# Mutating an antibody Fv against Burkholderia UDP-glucose 4-epimerase

Target, UDP-glucose 4-epimerase from Burkholderia (possibly a single domain): MTISGELNEADWTVAIETVGVATGGYRCRVHVTVRSPDCRCEHVFPHHRVFATEREAALEGLRSGMTWVEMKKSDTFTY

Starting Fv, numbered sequentially along its heavy (H:) and light (L:) chains: VH: QVQLVESGGGVVQPGGSLRLSCAASGFTFSDNDMHWVRQVPGKGLEWVAIIYSFYNFKYYADSVQGRFTISRDNSKKTLFLRMNSLRAEDTAVYYCAKEGDDTPDFDYWGQGTLVTVSS VL: DIQMTQSPSTLSASVGDRVTITCRASQGISDYLAWYQQKPGKAPKLLIYKASTLQSGVPSRFSGSGSGTEFTLTITSLQPEDFATYYCQQHKSTPTFGQGTKVEIK

Computed backbone of the complex, before any changes:
Amino acid sequence: MTISGELNEADWTVAIETVGVATGGYRCRVHVTVRSPDCRCEHVFPHHRVFATEREAALEGLRSGMTWVEMKKSDTFTY
Amino acid sequence: QVQLVESGGGVVQPGGSLRLSCAASGFTFSDNDMHWVRQVPGKGLEWVAIIYSFYNFKYYADSVQGRFTISRDNSKKTLFLRMNSLRAEDTAVYYCAKEGDDTPDFDYWGQGTLVTVSS
Amino acid sequence: DIQMTQSPSTLSASVGDRVTITCRASQGISDYLAWYQQKPGKAPKLLIYKASTLQSGVPSRFSGSGSGTEFTLTITSLQPEDFATYYCQQHKSTPTFGQGTKVEIK
Repeated sequence: MTISGELNEADWTVAIETVGVATGGYRCRVHVTVRSPDCRCEHVFPHHRVFATEREAALEGLRSGMTWVEMKKSDTFTY
Repeated sequence: QVQLVESGGGVVQPGGSLRLSCAASGFTFSDNDMHWVRQVPGKGLEWVAIIYSFYNFKYYADSVQGRFTISRDNSKKTLFLRMNSLRAEDTAVYYCAKEGDDTPDFDYWGQGTLVTVSS
Repeated sequence: DIQMTQSPSTLSASVGDRVTITCRASQGISDYLAWYQQKPGKAPKLLIYKASTLQSGVPSRFSGSGSGTEFTLTITSLQPEDFATYYCQQHKSTPTFGQGTKVEIK
């Protein structure tokens, strides 16, 4: 497993795992957590695209992970 | 005139800690992805870490993951590397480097700062 | 990780010589390759990016070619200031560098 980037905050994390594919590109898996009084919510999901470089895969994975974190924080916190 | 100036290197015992700084000028610091790259004297170059301008997203070489922390202060145009749990193999000249405008290769480097880890 | 292997490790040449340095990638990297020059006590200096594009301010006697797994750096008429160590570096993945080629005066 190769982690190609991470954001670590007190109440959430995003980590991006990149994997090279046989056809010459990179996919990524997005590892996310949100920590709140009600939940230690963890999720791992793949990004659907293959990217030309590992950097591209990492950045697009991060974009997807931030979307998940923002949605989950809205569901968890009513304020 | 792009300029990068590292500081904070020195001699430290194994298990010790050190913080490197890189003062930047001559470009829009907050728009640039910034790197640390190291070179063992007389040996090759090893990429250490990146901090992206996008969300300050961080990525580390496996050899330093969990021990080193890259960070930046955009208001002071300064890049940092905090090194904990230092080992003999971390002995190197540490460079900060700026990505180029047209490619994510290192178009400007500082002069380097030497870190020596010895008992 | 993608391994970068340079040859030769050391090269002796005279002023005016044509010098060729080879860099081989362990897997295809398209044109995601850069060349650097480093003189003793100094940081590396970017010469070429995207395999063949000269960085601004670099003399035209430097040229790069190749794609995929095989790349070359050529200096068409070696000058006294060109005696240095040269490195290739890929950015298709986590950046990795070749071990360097030292160009020495004969």

All structures and effects on binding were predicted computationally, not measured.

## Round 1

With H:Y52S and L:H91D, predicted binding improved greatly, and this variant became the parent. In CDR-H2, H:Y52 had rested against target R55 and L59 (target residues carry no prefix), whereas serine only grazed L59. Position L:91, in CDR-L3, brushed T53 before and after. H:D62 and L:T94 gained contact with M1, while H:Y59 lost S4 and L:T94 lost its backbone hydrogen bond to E54. These shifts did not clearly explain the gain, and neither mutation could be credited alone.

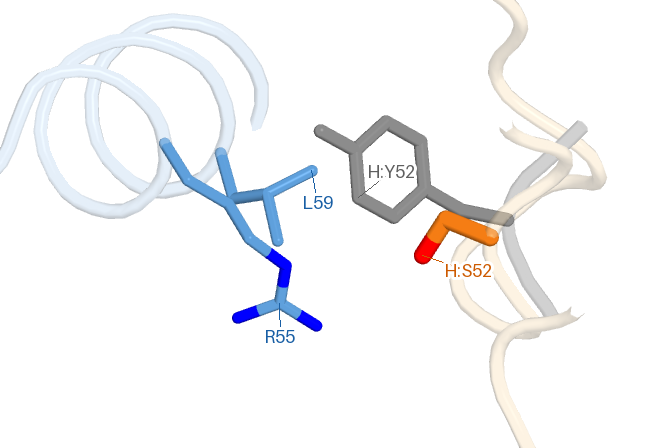
H:Y52S near R55 and L59, with the old side chain in gray, the new one in orange and target residues in blue. Here and below, any dashes link polar atoms that lie close in one sampled model; the text goes by what most predictions agree on, which may be fewer bonds.

## Round 2

H:F57W with H:P104Q was expected to leave binding about as it was, so the parent was kept. In CDR-H2, H:F57 had contacted G5, E6, L7, I16 and L62. Tryptophan retained L7 and L62 but traded the others for I3, A58 and L59. In CDR-H3, glutamine contacted R55, which proline had only skimmed, and hydrogen-bonded to T53. The largely hydrophobic patch around H:57 appeared to accept a larger aromatic ring.

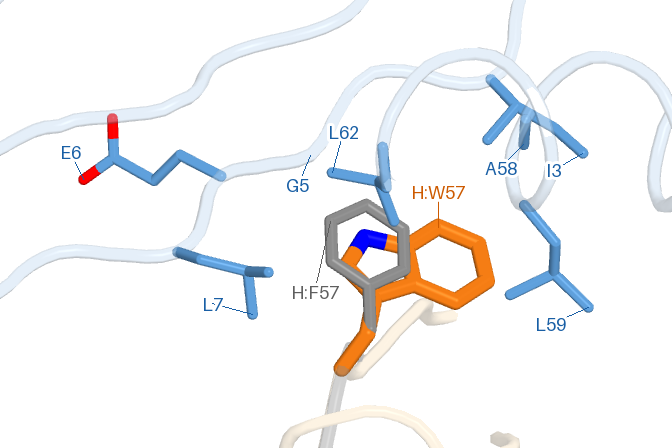
H:F57W with I3, G5, E6, L7, A58, L59 and L62.

## Round 3

The predicted effect of H:D33P and L:Y32V on binding was strongly negative. No reliable complex emerged, and both were dropped. In the parent, H:D33 of CDR-H1 formed a salt bridge with R55, and L:Y32 of CDR-L1 lay against A52 and T53. Proline cannot supply that charge and valine has less reach, so either could have been responsible.

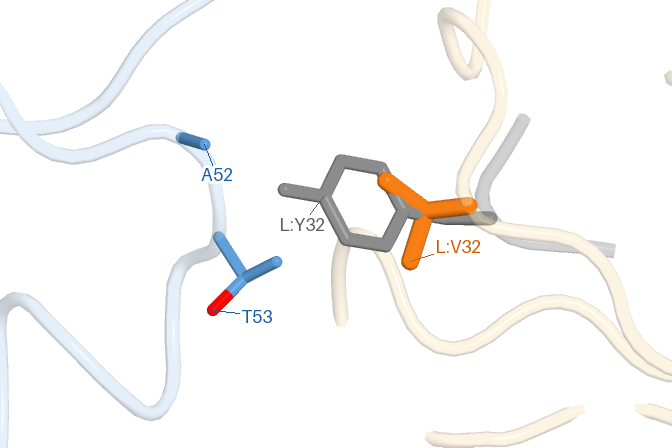
L:Y32V beside A52 and T53.

## Round 4

Against the target, the H:I50T and H:F54Y variant was predicted to outperform the parent, and replaced it. H:I50 had grazed R55, while threonine made no consistent contact. At H:54, in CDR-H2, tyrosine preserved the ring's packing against helical L62 and R63 and added a hydroxyl, plausibly suited to this partly polar surface. Elsewhere, H:W47 reached M1 and L:T94 regained its backbone hydrogen bond to E54. The two contributions could not be separated.

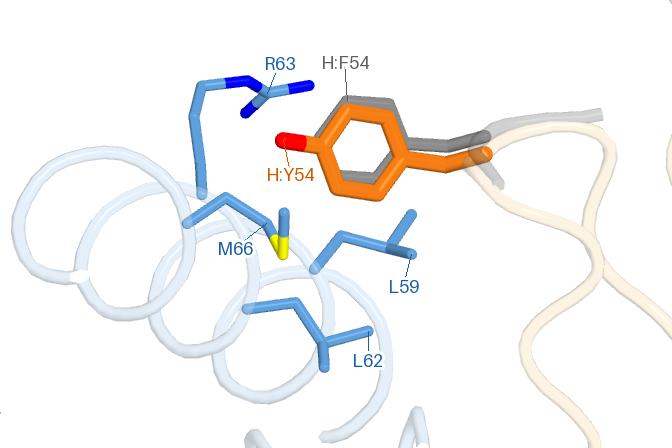
H:F54Y alongside L59, L62, R63 and M66.

## Round 5

With H:F57L, predicted binding weakened sharply, and the parent stood. The complex could not be modelled with confidence. Phenylalanine had bridged strand residues G5, E6, L7 and I16 and helical L62. Leucine is also hydrophobic, which suggested that this site needed the size or flatness of a ring.

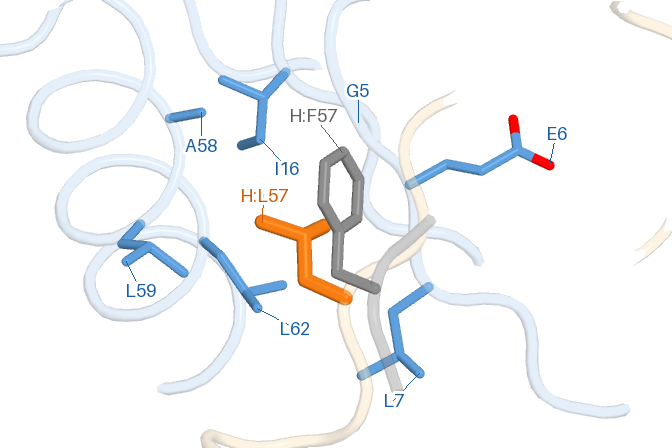
H:F57L near G5, E6, L7, I16, A58, L59 and L62.

## Round 6

H:E99D was expected to improve binding and was carried forward. This CDR-H3 position kept its salt bridge to R55 with a side chain one methylene shorter. H:Y54 gained L59 and H:F57 gained I3, although L:D1 lost a hydrogen bond to the M1 backbone. The shorter acid may have let CDR-H2 settle more closely against the target.

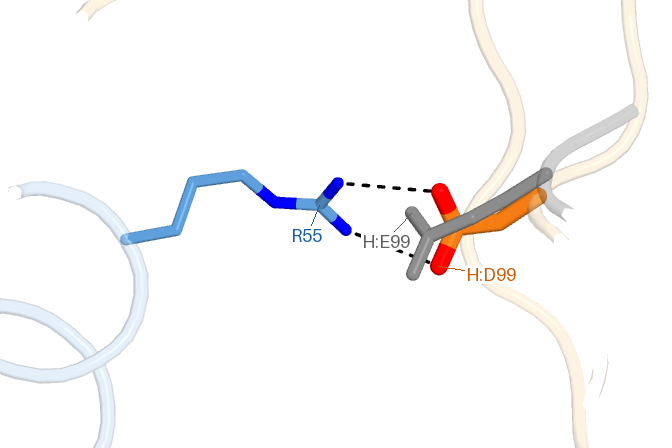
H:E99D next to R55.

## Round 7

The computed effect of H:S52F and H:K58A on binding was roughly neutral, and neither was adopted. Phenylalanine contacted R55, A58, L59 and L62, where serine had no stable partner. Position H:58, also in CDR-H2, skimmed S4 with either side chain, and H:F57 lost I3. Extra packing at H:52 thus brought no net benefit in this pairing.

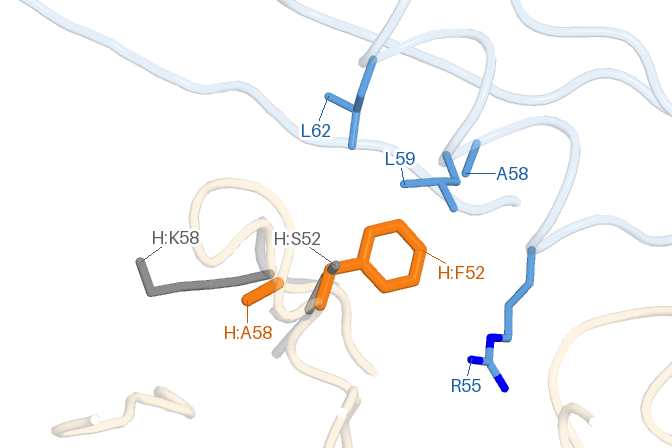
H:S52F and H:K58A, with target R55, A58, L59 and L62.

## Round 8

The H:F57L variant, now built on the parent carrying H:D99, was predicted to perform far worse than that parent and was discarded. Leucine held G5, I16 and L62 but gave up I3, E6 and L7, while H:Y54 lost L59 and M66. The smaller side chain apparently underfilled the site and loosened the neighboring loop.

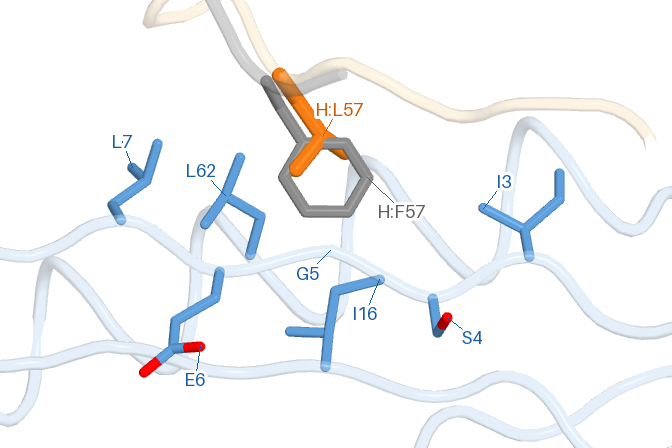
H:F57L among I3, S4, G5, E6, L7, I16 and L62.

## Round 9

With H:S52F and L:T94L, modelled binding fell steeply, leaving the parent in place. H:F52 added contact with R55 and L59. In CDR-L3, leucine kept the backbone hydrogen bond to E54 but lay against that residue instead of M1 and I3. H:Y54 lost L59 and M66, and H:F57 lost I3. Because H:S52F had been tolerated in round 7, L:T94L was the likelier cause, perhaps fitting the target's N-terminus poorly.

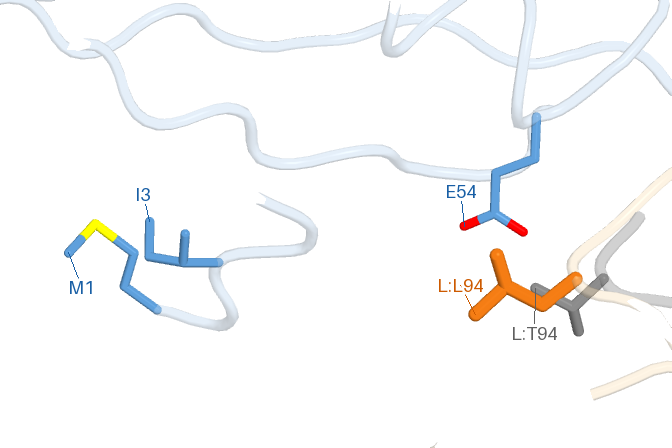
L:T94L with M1, I3 and E54.

## Round 10

H:Y54L with H:Y59H was expected to weaken binding severely. The pair gave no dependable binding mode and was rejected. H:Y54 had covered L59, L62, R63 and M66, while H:Y59, also in CDR-H2, had touched I3 and hydrogen-bonded to R55. Both replacements were shorter and may have failed to span these partners.

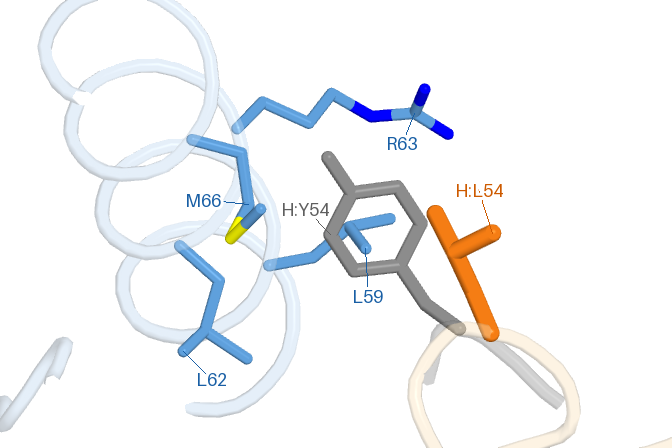
H:Y54L laid onto the parent's pose, near L59, L62, R63 and M66.

## Round 11

The predicted effect of H:F57L and H:D99N was strongly negative, and the parent was retained. The variant's placement on the target was uncertain. Asparagine removed a charge that had paired with R55, but leucine at H:57 had already been very damaging alone, so the cost of neutralizing H:99 remained unknown.

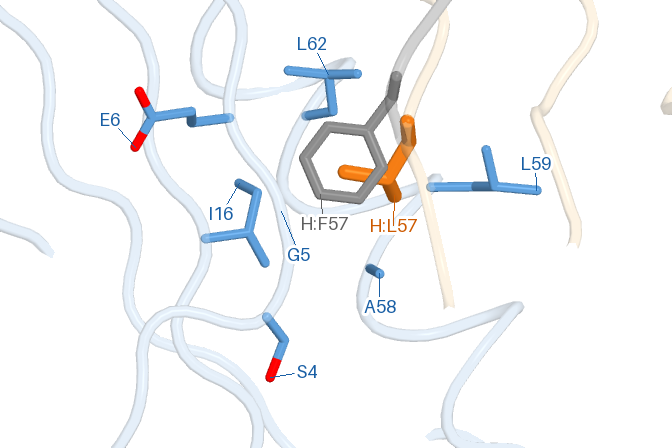
H:F57L near S4, G5, E6, I16, A58, L59 and L62.

## Round 12

Against the target, the H:F57I variant was predicted to fare far worse than the parent and was set aside. It yielded no trustworthy complex. Like leucine, isoleucine probably could not reproduce the broad face that phenylalanine presented to the target's strands and L62.

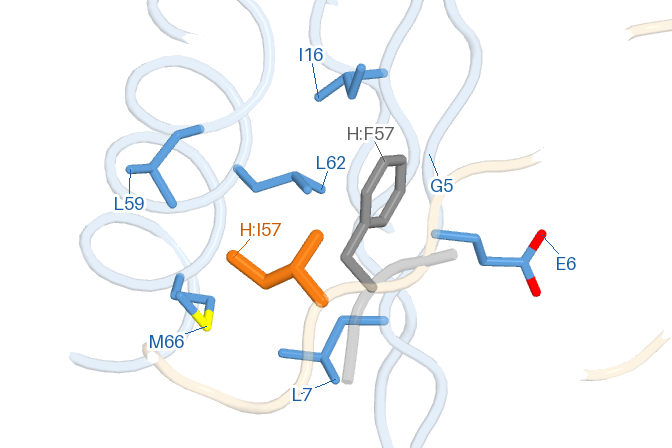
H:F57I near G5, E6, L7, I16, L59, L62 and M66.

## Round 13

With H:Y55T and H:P104I, predicted binding weakened, and neither was kept. Threonine in CDR-H2 still touched L7 and M66, but isoleucine did not maintain proline's contact with R55. H:D105 gained a salt bridge to R55, while H:Y54 lost L59 and H:F57 lost I3. The additional ion pair apparently did not offset the lost packing.

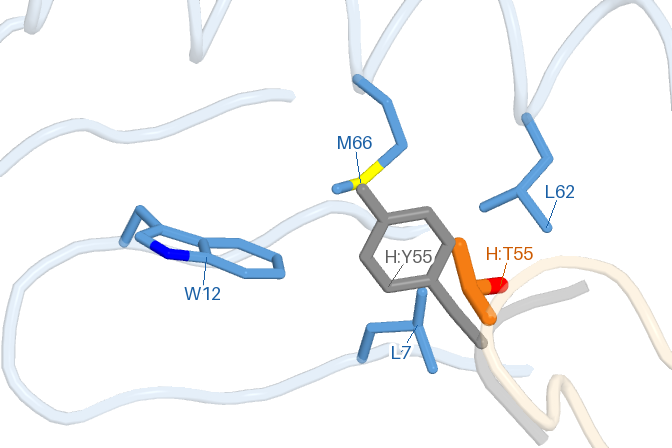
H:Y55T beside L7, W12, L62 and M66.

## Round 14

H:Y55F with L:T94S was expected to weaken binding greatly, so the parent was unchanged. Phenylalanine preserved the contacts with L7 and M66. Serine kept M1 and the backbone hydrogen bond to E54 but lost I3, and H:Y54 lost L59. As in round 9, replacing L:T94 cost its I3 contact, hinting that threonine's methyl group and compact shape mattered. A role for the missing H:Y55 hydroxyl could not be excluded.

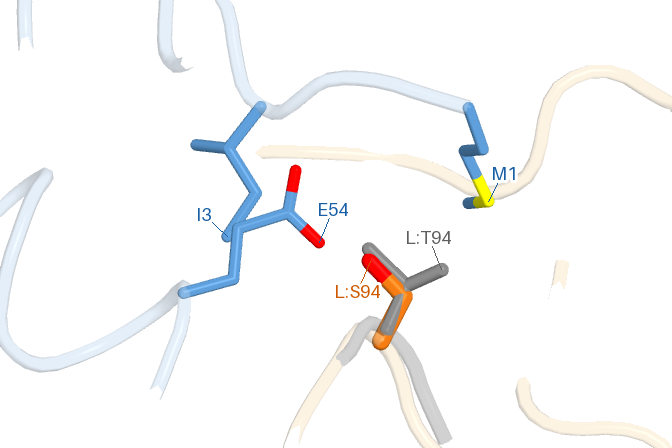
L:T94S with M1, I3 and E54.

## Round 15

The computed effect of H:Y54D and L:Y32K on binding was negative, and the pair was not adopted. Aspartate formed a salt bridge with R63 but abandoned L59, L62 and M66. Lysine kept T53 and lost A52. H:Y55 gained L62, and L:D1 again hydrogen-bonded to the M1 backbone. These gains seemingly could not replace the surface covered by the tyrosines.

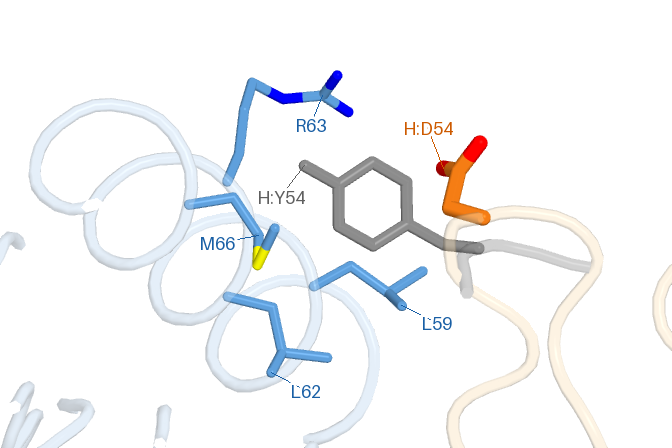
H:Y54D alongside L59, L62, R63 and M66.

## Final design and target preferences

The best design came from round 6 and carried H:I50T, H:Y52S, H:F54Y, H:E99D and L:H91D. Its interface was confidently modelled, and its predicted binding was far better than that of the starting Fv.

Final sequence: VH: QVQLVESGGGVVQPGGSLRLSCAASGFTFSDNDMHWVRQVPGKGLEWVATISSYYNFKYYADSVQGRFTISRDNSKKTLFLRMNSLRAEDTAVYYCAKDGDDTPDFDYWGQGTLVTVSS VL: DIQMTQSPSTLSASVGDRVTITCRASQGISDYLAWYQQKPGKAPKLLIYKASTLQSGVPSRFSGSGSGTEFTLTITSLQPEDFATYYCQQDKSTPTFGQGTKVEIK

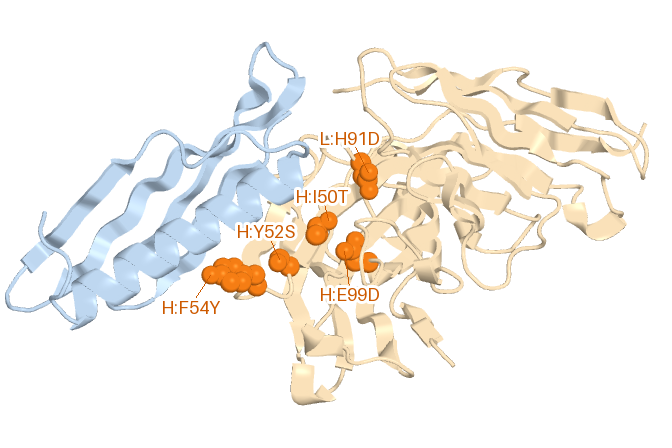
The final complex, with the target in pale blue, the binder in pale orange and side chains that differ from the start as orange spheres.

The predictions favored an aromatic ring at H:57, between the target's N-terminal strand and L62, with phenylalanine retained and tryptophan tolerated in a paired change. They also favored acids at H:33 and H:99 facing R55, with aspartate preferred over glutamate at H:99.

Evidence for other positions came from paired mutations or contacts alone. It supported tyrosines at H:54 along the L59–M66 helical face, H:55 against L7 and M66, H:59 by I3 and R55, and L:32 over A52 and T53. Threonine suited L:94, where it met M1 and I3 and hydrogen-bonded through its backbone to E54. L:K92, never varied, contacted Y26 and bonded to the backbones of G24, A52 and E54.

The predictions argued most clearly against leucine or isoleucine at H:57, and more tentatively against replacing L:T94, removing an acid from R55, or trading aromatic packing for a salt bridge.